# Reshaping a nanobody against a bacterial methylated-DNA--protein-cysteine methyltransferase

The nanobody covers a strand and loop near the target's N-terminus, together with neighbouring helices. The target is a bacterial methylated-DNA--protein-cysteine methyltransferase, a DNA repair protein.

Target sequence: MTPLAVLVVDSPLGPISIGANEDAVWSVEFSDANRFESHLSRLDAERDRSPNPGSLTLASRMAGELERYFHRELQRFETPIRLAGTPFERAVWEELLRIPFGETLSYAALAHRVGDPKATRAVGRANGANPLAIVVPCHRVVETGGGLGGYGGGLDRKRFLLDLESGQEALNYDLQNLENDSSDRGGEPRPQSGLGL

Starting nanobody: QVQLVETGGGLVQAGGSLRLSCAASGSTFSIFRMGWFRQAPGKEREFVATIYWYNGSTYYADSVKGRFTISRDNGKNMVYLQMHSLKPEDTAIYYCAALRGMRPVTDISADYWGQGTQVTVSS

All structures and outcomes here are computed rather than measured, so real binding may differ. Numbering runs sequentially along each chain, without an antibody scheme.

At the start, the nanobody's CDR3 loop pairs its backbone with target V8 and D10, CDR2 lies against target L13 to P15, and CDR1 reaches from target D10 to F160. This design is the current lead until a variant outperforms it.

## 1. F32K and M102H

Swapping in F32K and M102H makes predicted binding far weaker. In the lead, binder F32 covers target D10, S11 and P12, while binder M102 nestles among target S11, L66, E67 and F70. The variant cannot be placed reliably. Both swaps make hydrophobic contact residues more polar, and either could be responsible.

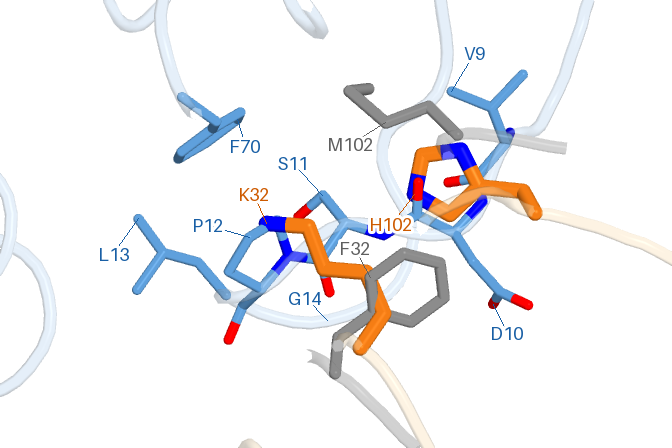
M102H and F32K laid onto the earlier pose near target D10, P12 and F70, with old side chains gray, new ones orange and target residues blue. Only one of the repeated predictions is pictured each time, with dashes for its possible hydrogen bonds; the description keeps to bonds found in a majority of the models.

## 2. R103S and V105S

The R103S, V105S variant is predicted to bind far worse. Binder R103 and V105 form backbone hydrogen bonds with target D10 and V8 respectively, and the valine also rests against V9 and P15. Serine could keep those bonds, but no dependable pose emerges, perhaps because it buries less surface and favors strands less.

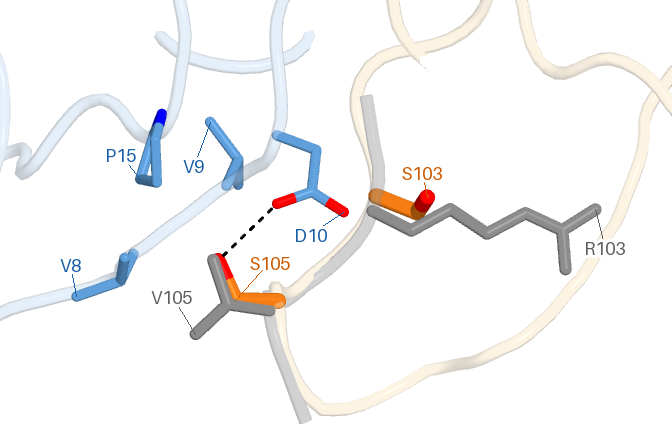
V105S and R103S beside target V8, V9, D10 and P15.

## 3. S30F

S30F is predicted to be tolerated, leaving binding about the same. In CDR1, S30 only grazes target P12, F70 and H71. In a shifted pose, phenylalanine lies against target F70, H71, F160, L164 and L171. The added contact brings no evident gain, and the swap is not kept.

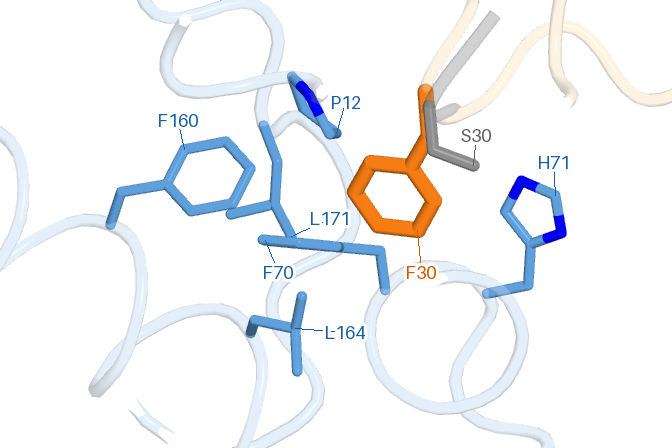
S30F among target F70, H71, F160, L164 and L171.

## 4. S30F and V105Y

Combining S30F with V105Y weakens predicted binding. The new contacts are uncertain, but S30F alone is neutral, which points to V105Y. A rigid aromatic ring may fit poorly where valine meets the target strand and P15.

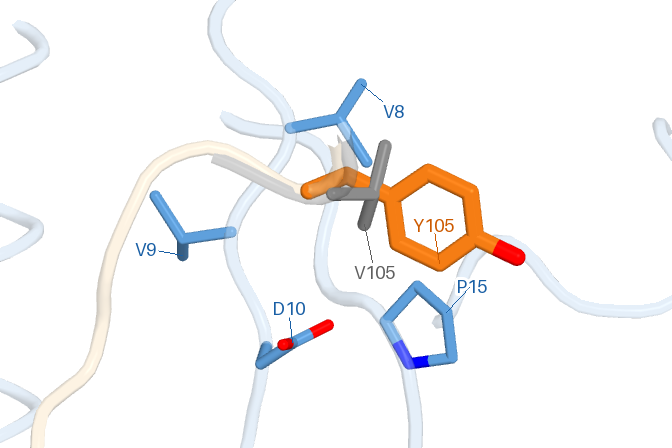
V105Y next to target V8, V9, D10 and P15.

## 5. Y54R

Y54R is predicted to be severely damaging. Y54, in CDR2, leans on target L13, G14, P15 and L175, and with arginine the nanobody finds no clear position. This largely nonpolar patch probably suits a ring better than a flexible, charged chain.

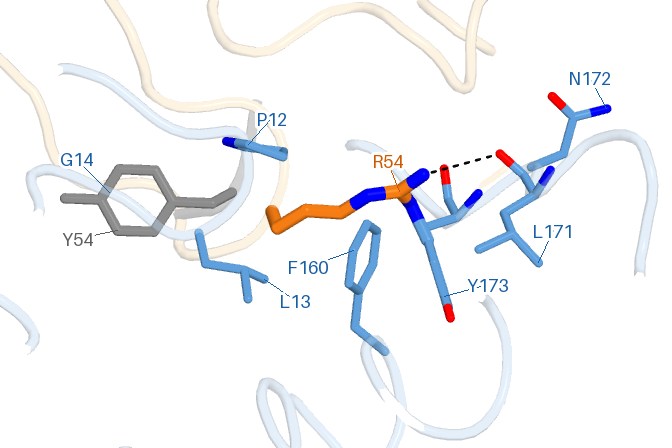
Y54R with target P12, L13, G14 and F160.

## 6. F29I

With F29I, the nanobody is predicted to bind worse. The CDR1 phenylalanine contacts target F160, L164 and A170. Isoleucine keeps L164 and picks up L171 but loses the others, suggesting that the aromatic contact with F160 is useful in this pose.

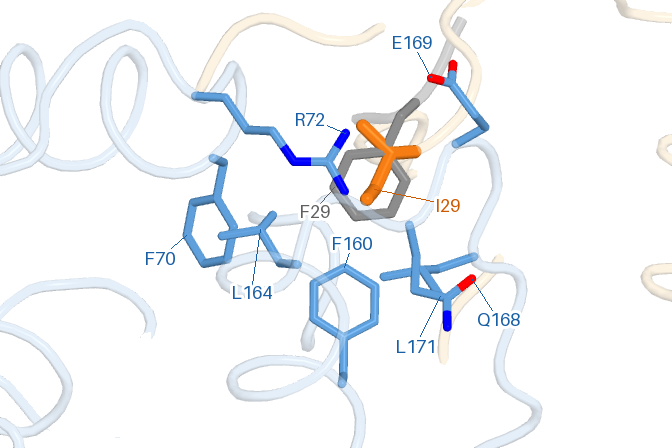
F29I near target F160, L164 and L171.

## 7. Y52H and N55S

Predicted binding is far weaker with Y52H and N55S. In the lead, these CDR2 residues merely brush target D10 and Q176 respectively, yet the variant has no trustworthy pose. The contacts do not explain so large a loss.

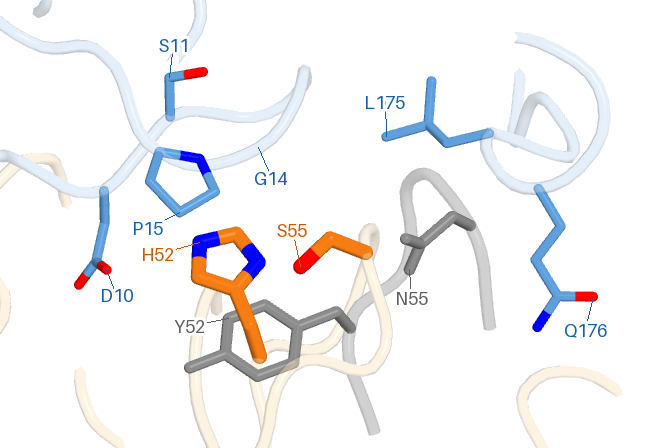
Y52H and N55S near target D10, G14, P15 and Q176.

## 8. M102N

M102N on its own is predicted to bind far worse. The CDR3 methionine sits between target S11 and the helix carrying L66, E67 and F70. Asparagine leaves the binding mode unresolved, and is probably too short and polar to fill that space.

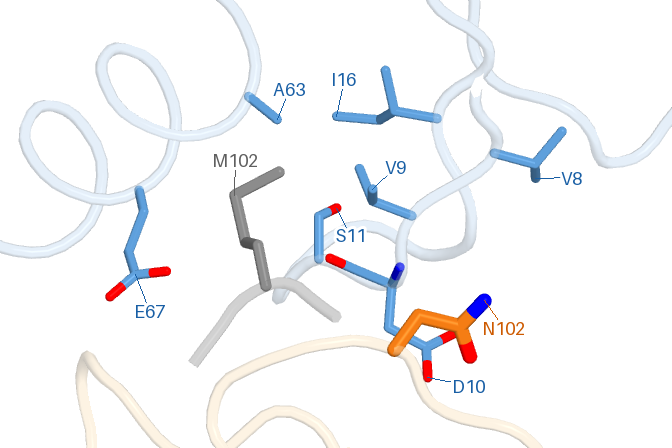
M102N laid onto the earlier pose, with target S11, A63 and E67.

## 9. F32W

F32W sharply weakens predicted binding. Tryptophan preserves the aromatic character of binder F32, but the complex can no longer be modelled with confidence. The space over target D10, S11 and P12 may be too tight for a larger ring.

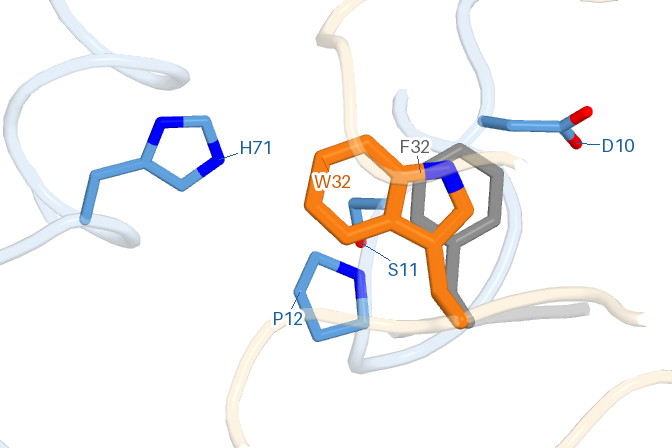
F32W laid onto the earlier pose, with target D10, S11, P12 and H71.

## 10. P104R

P104R is predicted to be damaging. Binder P104 makes only glancing contact with target L7, V8 and V9, and the arginine's placement is uncertain. Proline restricts the backbone, so it may hold its CDR3 neighbours in shape for strand pairing.

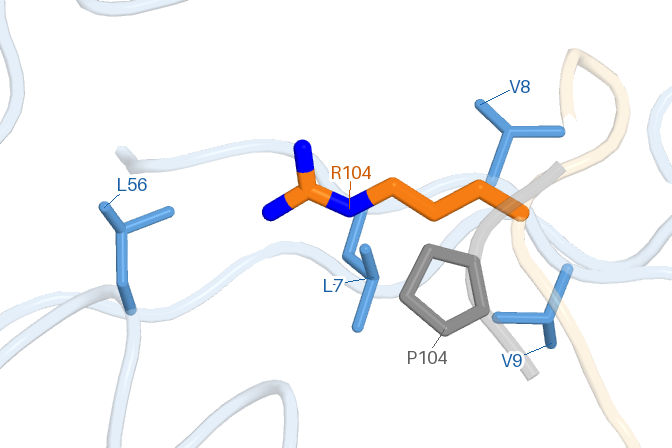
P104R beside target L7, V8, V9 and L56.

## 11. F29M and R103K

The variant with F29M and R103K is predicted to bind far worse. It removes the ring that meets target F160 and alters the residue whose backbone pairs with target D10. Both swaps look conservative, but no reliable pose results, and their effects cannot be separated.

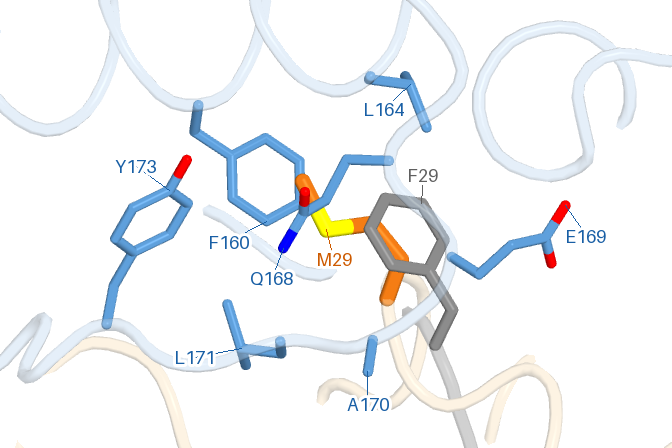
F29M near target F160, L164 and A170.

## 12. L99R

L99R is predicted to be advantageous. In CDR3, L99 has no consistent target contact, whereas arginine forms a salt bridge with target D10, the acid that binder R33 also engages. The pose shifts and binder R100 loses its backbone hydrogen bond to target H71, but the new charge pair seems to outweigh this. The variant becomes the current lead.

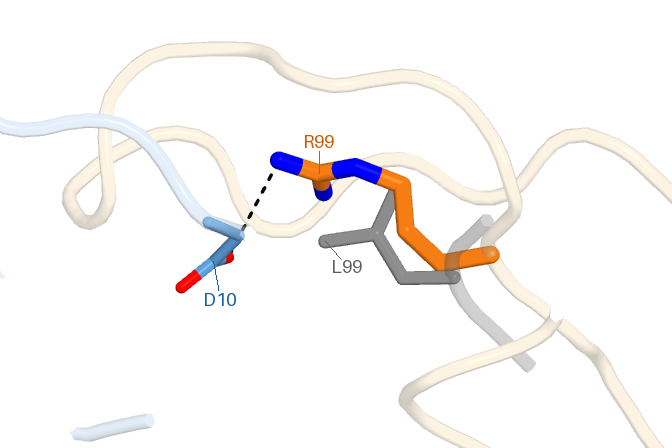
L99R and target D10.

## 13. R100H and V105M

Adding R100H and V105M makes predicted binding stronger. Binder R100 rests against target H71 and hydrogen-bonds to it, while H100 engages it through a backbone hydrogen bond. Binder M105 retains valine's backbone bond to target V8 and its contacts with V8, V9, D10 and P15.

As the pose shifts, framework F37 and F47 meet the target's tail at G196, with F37 also reaching L197, and binder Y54 leaves target G14. The tail contacts may explain the gain, though neither swap can be credited alone. Both join L99R in the current lead.

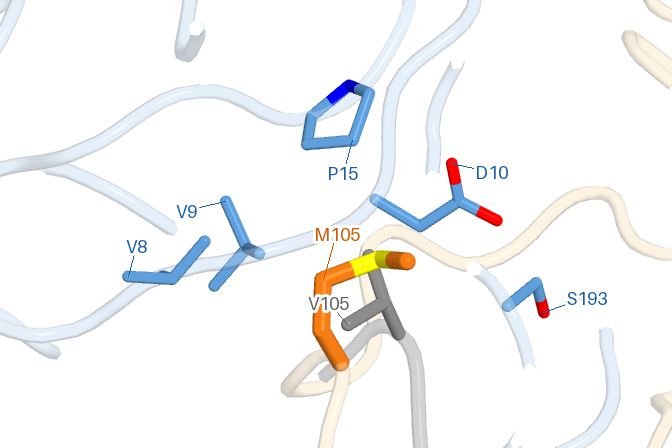
V105M with target V8, V9, D10, P15 and S193.

## 14. Y59A and H100S

With Y59A and H100S, the nanobody is predicted to bind worse than the current lead. Y59, in CDR2, lies against target P191, whereas alanine only skims L195. Binder S100 keeps the backbone bond to target H71, but the pose moves and binder M102 loses target P12. Reduced packing is a plausible cause, and either swap may contribute.

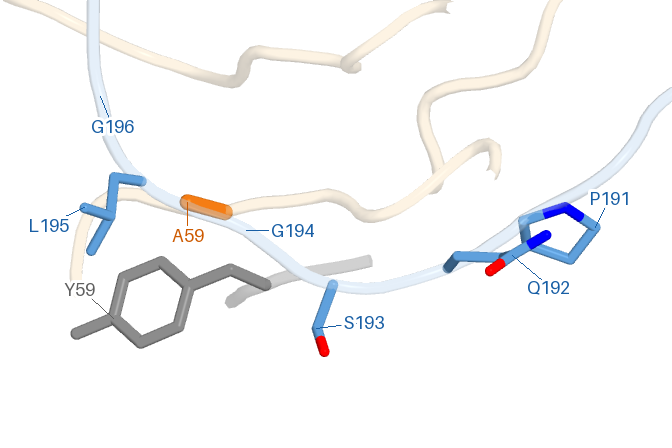
Y59A along target P191 to G196.

## 15. N55I and M105L

Together, N55I and M105L are predicted to be severely damaging. Binder N55 sits at the fringe of target D156, D181 and S182, and binder M105 lies along the target strand. The variant has no credible placement. Leucine's branch may fit badly, or isoleucine may disturb CDR2, and neither is kept.

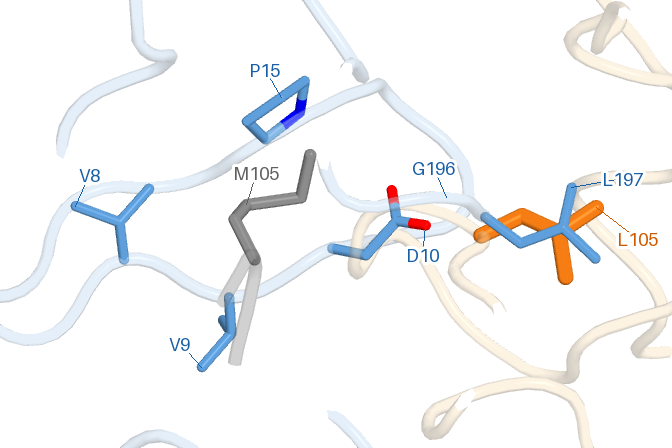
M105L laid onto the earlier pose, with target V8, V9, D10, P15 and L197.

## The resulting design

The best design carries L99R, R100H and V105M. It is predicted to bind far better than the start, with moderate confidence in its modelled interface.

Final nanobody: QVQLVETGGGLVQAGGSLRLSCAASGSTFSIFRMGWFRQAPGKEREFVATIYWYNGSTYYADSVKGRFTISRDNGKNMVYLQMHSLKPEDTAIYYCAARHGMRPMTDISADYWGQGTQVTVSS

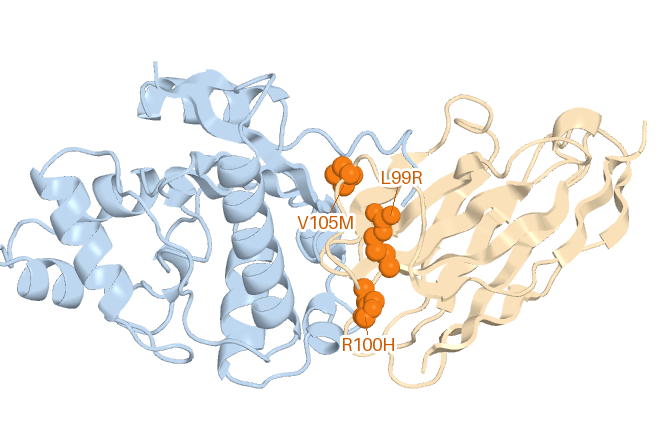
The final complex, with the target pale blue, the binder pale orange and side chains that differ from the start as orange spheres.

## What this target wants

The predictions favor a CDR3 that pairs its backbone with target V8 and D10 through binder positions 105 and 103, with proline between them. Position 105 appears to suit valine or methionine, and position 102 a long hydrophobic methionine reaching target L66 and F70.

Around target D10, they favor positive charge from binder R33 and R99, a hydrogen bond from Y52 and a phenylalanine at 32. In the final model, binder Y54 sets its ring against target P12, L13 and F160, and binder H100 bonds to target H71. Binder aromatics at 37, 47 and 59 meet the target's tail, which may be flexible.

The predictions disfavor a short polar residue at binder position 102, arginine at 54 or 104, and a bulkier ring at 32 or, probably, a ring at 105. Replacing binder F29 is costly in the starting pose, although it is not among the final contacts, and extra hydrophobic surface at position 30 brings no predicted benefit.